Q: The target is anti-sigma F factor antagonist from Oscillospiraceae: MHFNFVIKKNTLIVKIVGELDHHSAGELREQLDSKIITEGISNLVFDLSDLVFMDSSGIGVIIGRYKLIKSLGGEVYIVSTSKNVDKLLSLSGIPDIIKVTKTYEETE

The starting binder is a nanobody, numbered sequentially along its chain: QVQLQESGGGLVQAGGSLRLSCVASGRPVSSLLMVWFRQAPGKERKFVAAILGEWESYAESVKGRFTISRDNAKNTVHLQMNSLKPEDTAVYYCHSREPGSTNSYWGKGTQVTVSS

Structure prediction before any mutation:
């Protein structure tokens, strides 16, 4: 699993490539929390377009960061152009609470 | 405006324990994101632990050894540090951030030195 961050003002964009599972979730969680806190982040964008697989540990990372950002008064978005990701998300219930869009412009 | 004052630092031998305190004024600690950071000599300031409502987070390097907690009656946040190691040596800073705001506040720091 590979991820990278882009910061635009108070928005953190994390792009996740590969598999987000119980082996990879811990490091992602710690780095997200560290960035959100140290960089004064209020809004979070998960770019999942290149995500191949996600299990309950990965869902937990997304839900946990959603709760954190909402408590800080911000918004969370998911960006994806992948039908496979759309299917994974629909089974999780995440789209009921986090807006899923196809472009970064829709996160503004 | 929020003001933060840390205390509880000192010199301790490896394996020992310390308890840091951060007293806040101006706002209840229960309504704030409260964070401990640390900065070792020559290094960048790094996240240690945070608390907001029921949510807590820890850096992997301290998980299981450090515990963040809140005492609302004294408007204080604590960092209980157990099983201390020489690499925990740093200035520890209390940091606070208001939800829904860009306002944030820093304490002056308290030195923790862990000798082998």
């Amino acid at each position: 699993m590979h991820f990278n961050f882009v910061i635009k003002k108070n928005t953190l964009i994390v792009k996740i490539v590969g598999e987000l599972d119980h082996h990879s979730a811990g490091e992602l969680r710690e780095q997200l929390d560290s960035k959100i806190i140290t960089e004064g982040i209020s809004n979070l964008v998960f770019d999942l377009s290149d995500l191949v697989f996600m299990d309950s540990s990965g869902i937990g990372v997304i839900i946990g960061r959603y709760k954190l950002i909402k408590s800080l008064g911000g918004e969370v978005y998911i960006v994806s152009t992948s039908k496979n990701v759309d299917k994974l998300l629909s089974l999780s219930g995440i789209p009921d609470i986090i807006k899923v869009t196809k472009t970064y412009e829709e996160t503004e | 405006q929020v003001q933060l004052q840390e205390s509880g630092g000192g010199l301790v031998q490896a394996g020992g324990s310390l308890r840091l305190s951060c007293v806040a004024s101006g706002r209840p600690v229960s309504s704030l994101l409260m964070v401990w950071f640390r900065q070792a000599p020559g290094k960048e300031r790094k996240f240690v632990a945070a608390i907001l409502g029921e949510w807590e987070s820890y850096a992997e390097s301290v998980k299981g050894r450090f515990t963040i907690s809140r005492d609302n009656a004294k408007n204080t946040v604590h960092l209980q540090m157990n099983s201390l190691k020489p690499e925990d040596t740093a200035v520890y800073y209390c940091h606070s951030r208001e939800p829904g705001s860009t306002n944030s506040y820093w304490g002056k720091g308290t030195q923790v030195t862990v000798s082998s």

A: Every structure and effect on binding here is a computed estimate, not a measurement.

Q: In which direction does the binder swap P99A shift predicted affinity?

A: Neither; it stays about level. Proline and alanine at this CDR3 position both rest against target L72, so the ring seems dispensable. The starting design remains the current lead.

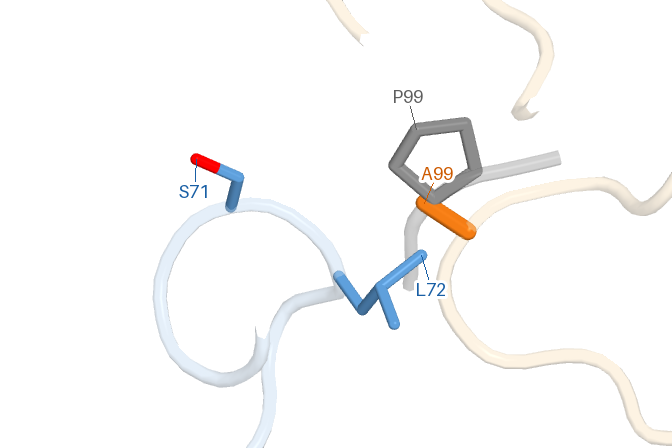
P99A beside target S71 and L72, with the old side chain gray, the new one orange and target residues blue. The close-ups each come from a single predicted structure, whose polar contacts are dashed; the discussion ignores those that don't recur across predictions.

Q: Is L52M with R97T and G100D predicted to bind better, worse or the same?

A: Far worse, with no reliable placement on the target. In the current lead, L52 in CDR2 touches target S71 and L72, R97 in CDR3 hydrogen-bonds to the backbone of target I36 and I41, and G100 pairs its backbone with target L72. Threonine probably lacks arginine's reach, but any of the swaps could be responsible.

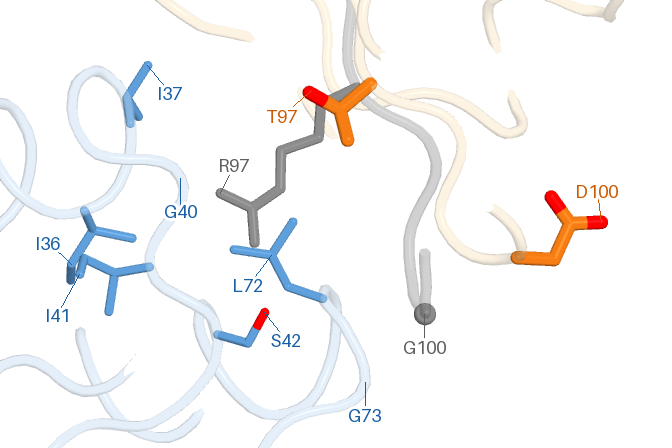
R97T and G100D overlaid on the current lead's pose, near target I36, I41 and L72.

Q: What do L33E, L52W and G100T do to modelled binding?

A: They weaken it greatly, leaving no trustworthy pose. Binder L33, in CDR1, and L52 both lean on target L72. A charge or a bulky ring may fit that hydrophobic spot poorly, though the effects cannot be separated.

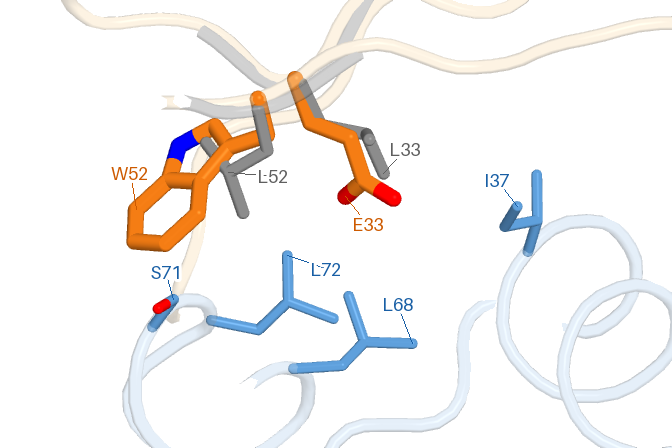
L52W and L33E overlaid on the current lead's pose, near target I37, L68, S71 and L72.

Q: Is S57E predicted to strengthen or weaken binding?

A: To weaken it sharply, and the binder's position becomes uncertain. S57 in CDR2 hydrogen-bonds to target D33. Glutamate would put a longer, negative side chain beside that aspartate, plausibly replacing the bond with repulsion.

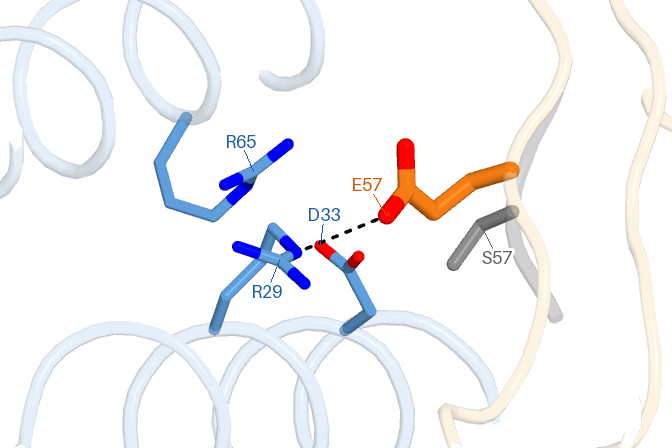
S57E with target R29, D33 and R65.

Q: Which way do L52V, P99Q and G100Y move expected affinity?

A: Neither way, so the current lead stays. Valine keeps contact with target S71 but not L72, while glutamine hydrogen-bonds to the backbone of target S71. Tyrosine preserves the backbone bond to target L72 and touches G73, and binder W55 gains a bond to the backbone of target G64. Gains and losses may cancel.

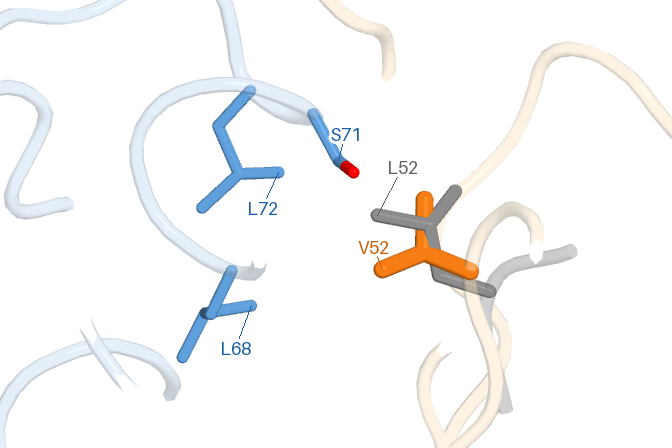
L52V with target L68, S71 and L72.

Q: Is G100A better, worse or the same for predicted binding?

A: About the same, and it is not kept. The hydrogen bond to target L72 joins two backbones, and alanine makes it as glycine does.

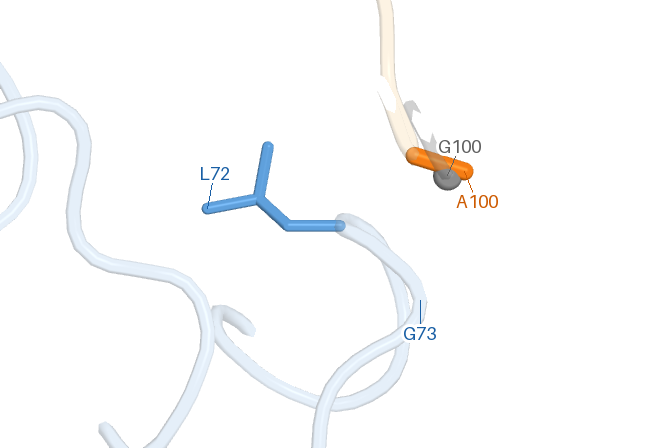
G100A with target L72 and G73.

Q: What are L33N and S57T expected to do to binding?

A: Weaken it severely; no dependable complex emerges. Asparagine puts a polar group where leucine meets target L72. Threonine retains a hydroxyl for target D33, but its extra methyl might crowd the site. Either swap could be the cause.

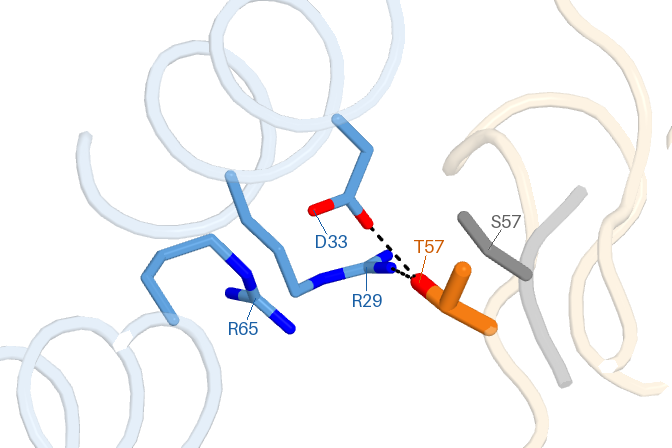
S57T with target R29, D33 and R65.

Q: Do L52N, A59I and R97L strengthen or weaken predicted binding?

A: They weaken it greatly, with no settled pose. Asparagine makes the contact with target L72 polar, isoleucine enlarges a residue that only grazes target E30, and leucine cannot donate the hydrogen bonds of binder R97. This trial isolates none of them.

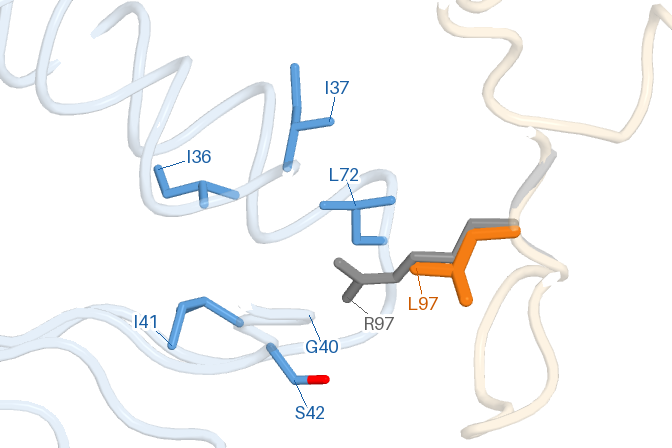
R97L overlaid on the current lead's pose, near target I36, G40, I41 and L72.

Q: Where do R97L and P99A send computed affinity?

A: Far downward, and the binder has no convincing placement. Since P99A is tolerated alone, R97L is the likely cause. Leucine might still lie against target G40 and L72, but its side chain offers nothing to the backbone carbonyls of target I36 and I41.

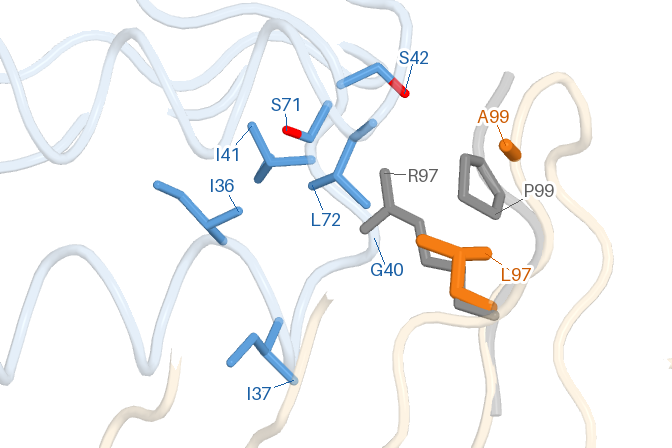
R97L and P99A overlaid on the current lead's pose, near target I36, I41, S71 and L72.

Q: How does L33P with A50T and P99V compare with the current lead?

A: Predicted binding is far worse, and the new contacts cannot be read reliably. Binder L33 and P99 normally touch target L72, while A50 brushes target I37. Proline might distort CDR1, or the branched side chains might crowd the interface.

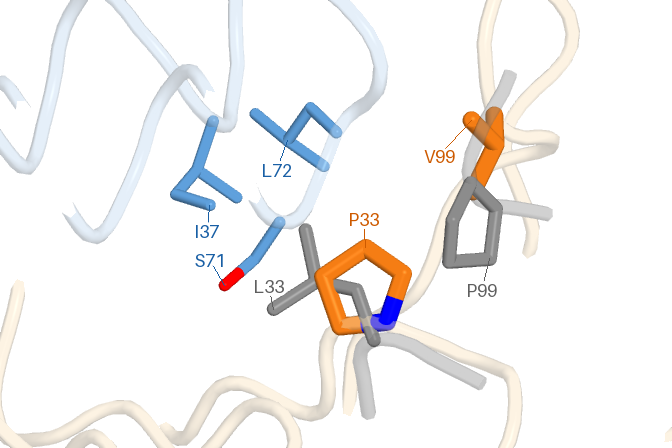
L33P and P99V with target I37, S71 and L72.

Q: What does Y58E do to predicted binding?

A: It strengthens it, and this variant becomes the current lead. The CDR2 tyrosine has no lasting target contact, and glutamate only just reaches target R29. Attraction between opposite charges is plausible, though so faint a contact explains little.

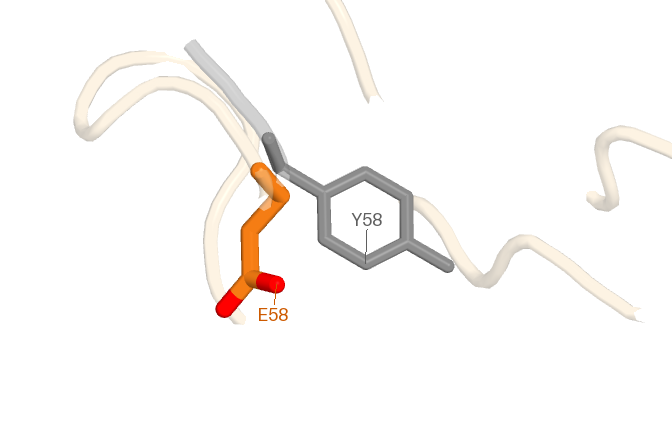
Y58E, with no target residue near enough to draw.

Q: Are G53N, G100Y and N103D predicted to strengthen or weaken binding?

A: To strengthen it, and all three carry forward. Y100 keeps the backbone bond to target L72 and adds packing against L72 and G73. Binder N53 now skims target S71, binder position 103 still lacks a stable contact, and binder F47 gains one with target D33. The tyrosine's broad surface may help, but it also appears in an earlier neutral combination and cannot take sole credit.

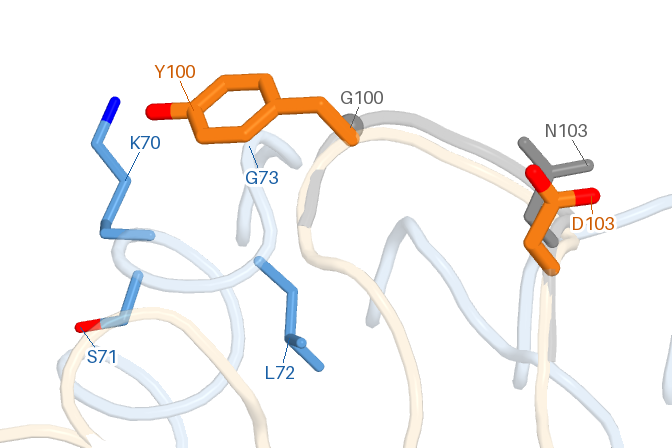
G100Y and N103D with target K70, S71, L72 and G73.

Q: In which direction does L33A shift modelled affinity?

A: Downward, so the current lead stands. Alanine no longer reaches target L72. Binder F37 and F47 lose contact with target I37 while binder W55 and R97 pick it up, and W55 loses its bond to target G64. Binder T102 newly touches target G40. Removing the leucine seems to shift the whole fit.

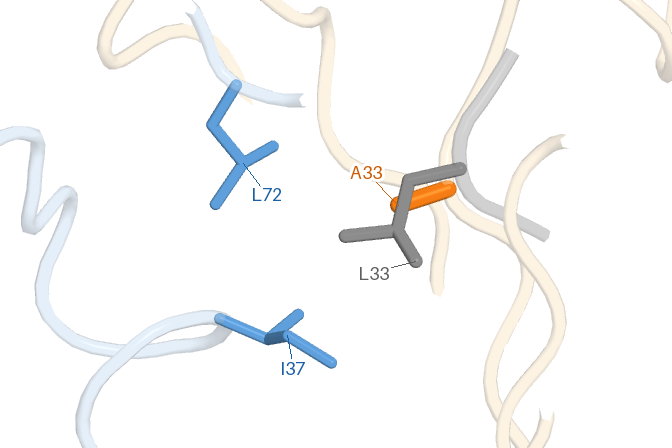
L33A with target I37 and L72.

Q: Is L33A together with E98I expected to bind better, worse or the same?

A: Better, and both swaps enter the current lead. Neither new residue steadily touches the target. Binder H95 now meets target T38, and binder R97 adds packing and a hydrogen bond to the backbone of target I37. Binder F37 and F47 again release target I37, and S57 loses a bond to target R29. Since L33A alone is unfavorable, E98I makes the difference, perhaps by reshaping CDR3 next to R97.

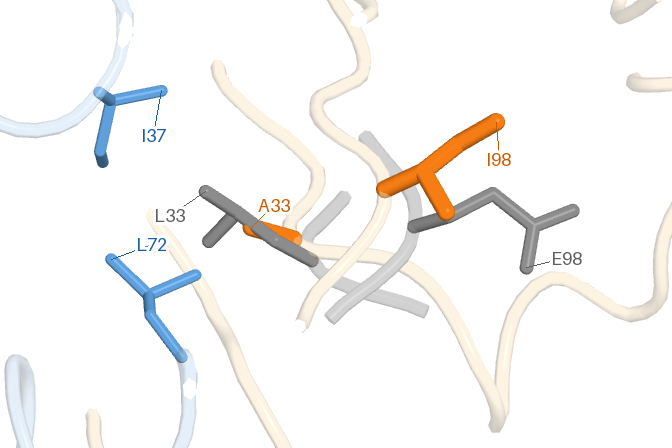
L33A and E98I with target I37 and L72.

Q: What does E58Y do to computed binding?

A: It weakens it greatly, so E58 stays. The glutamate has no persistent contact here, whereas the tyrosine variant bonds to target R29 through the Y58 backbone and binder S57, and loses the bond from binder W55 to target G64. These contacts do not readily explain so large a drop. Both trials at this position favor glutamate, possibly through longer-range electrostatics.

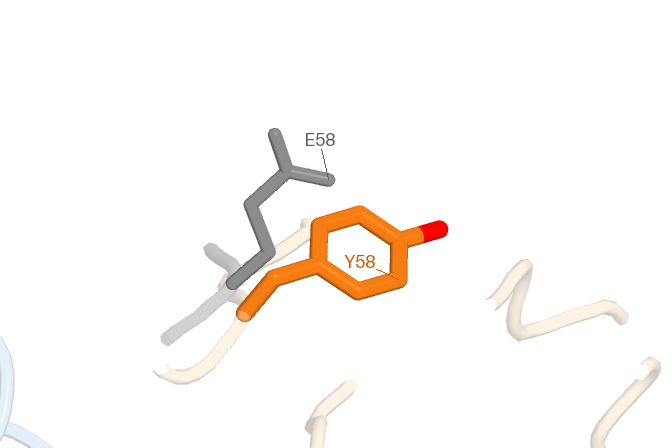
E58Y, with no target residue near enough to draw.

Q: Is L52A predicted to strengthen or weaken binding?

A: To weaken it substantially. Leucine sits against target S71 and L72, while alanine merely grazes L68 and S71. Binder R97 also loses its bond to target I37, and binder W106 its contact with target T38. Given that valine is tolerated in an earlier combination, the position seems to need some hydrophobic bulk.

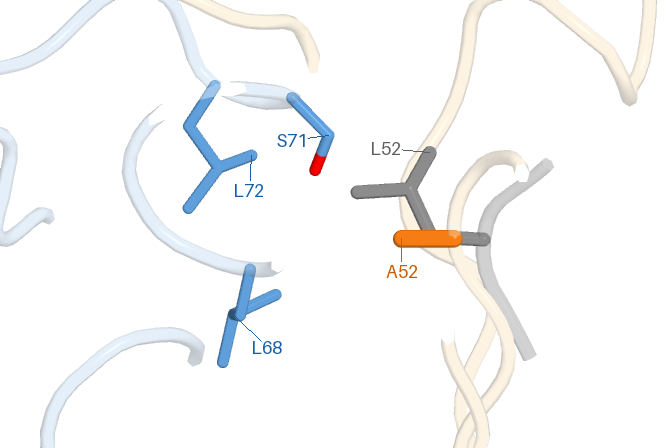
L52A with target L68, S71 and L72.

Q: Which way do S101T and T102S move predicted affinity?

A: Upward, and both join the current lead. Binder position 101 has no regular target contact before or after, and position 102 touches target G40 either way. The contacts leave this gain unexplained.

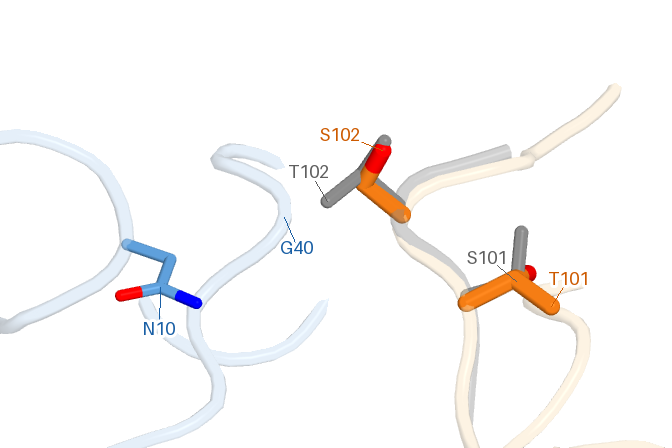
S101T and T102S with target N10 and G40.

Q: Is A59R with R97H better, worse or the same for modelled binding?

A: Far worse, without a credible pose. Binder A59 lies against target E30, where arginine may be too large despite its complementary charge. Histidine probably cannot span the backbone of target I36, I37 and I41 as binder R97 does. Either change could account for the loss.

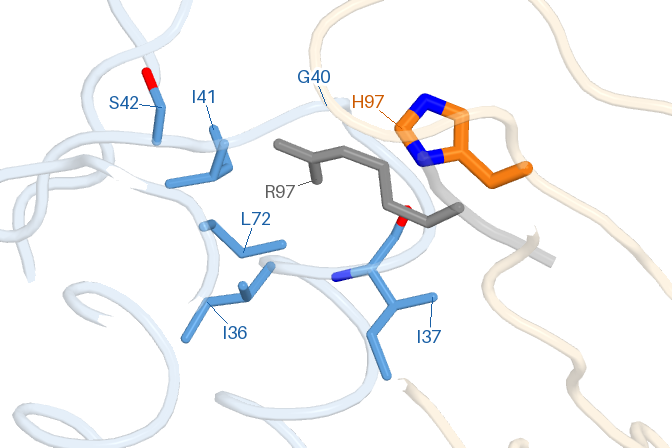
R97H with target I36, I37, G40, I41 and L72.

Q: Which design is best overall?

A: The one carrying L33A, G53N, Y58E, E98I, G100Y, S101T, T102S and N103D. It has a confidently modelled interface and is predicted to bind far better than the start: QVQLQESGGGLVQAGGSLRLSCVASGRPVSSLAMVWFRQAPGKERKFVAAILNEWESEAESVKGRFTISRDNAKNTVHLQMNSLKPEDTAVYYCHSRIPYTSDSYWGKGTQVTVSS

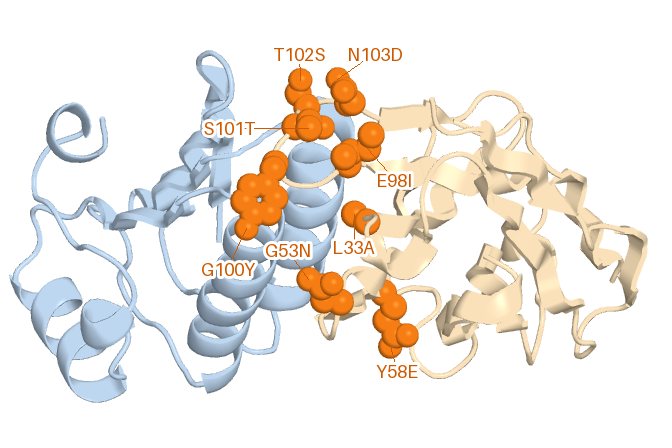
The final complex, with the target pale blue, the binder pale orange and side chains that differ from the start as orange spheres.

Q: What does this target want from a binder?

A: The predictions favor arginine at binder position 97, bonding to the backbone of target I36, I37 and I41 where a helix gives way to a loop. Around target L72, they favor a medium-sized hydrophobic residue at binder position 52 and a backbone hydrogen bond from position 100, where tyrosine adds packing. Position 99 is more forgiving.

The best design also keeps a small hydroxyl, S57, facing target D33, and W55 against target D33 and L68. Binder V35, F37, F47, H95 and W106 cover the target helix from E30 to T38. Near target R29, acidic binder residues are favored: E60 forms a salt bridge, and E58 outperforms tyrosine without a firm contact. Isoleucine at binder position 98 also appears to help indirectly, at least alongside A33.

The predictions argue against replacing binder R97, putting glutamate at 57, shrinking L52 to alanine, or making L33A alone. Charged, polar or proline residues at binder position 33 also deserve caution, though they appear only alongside other swaps.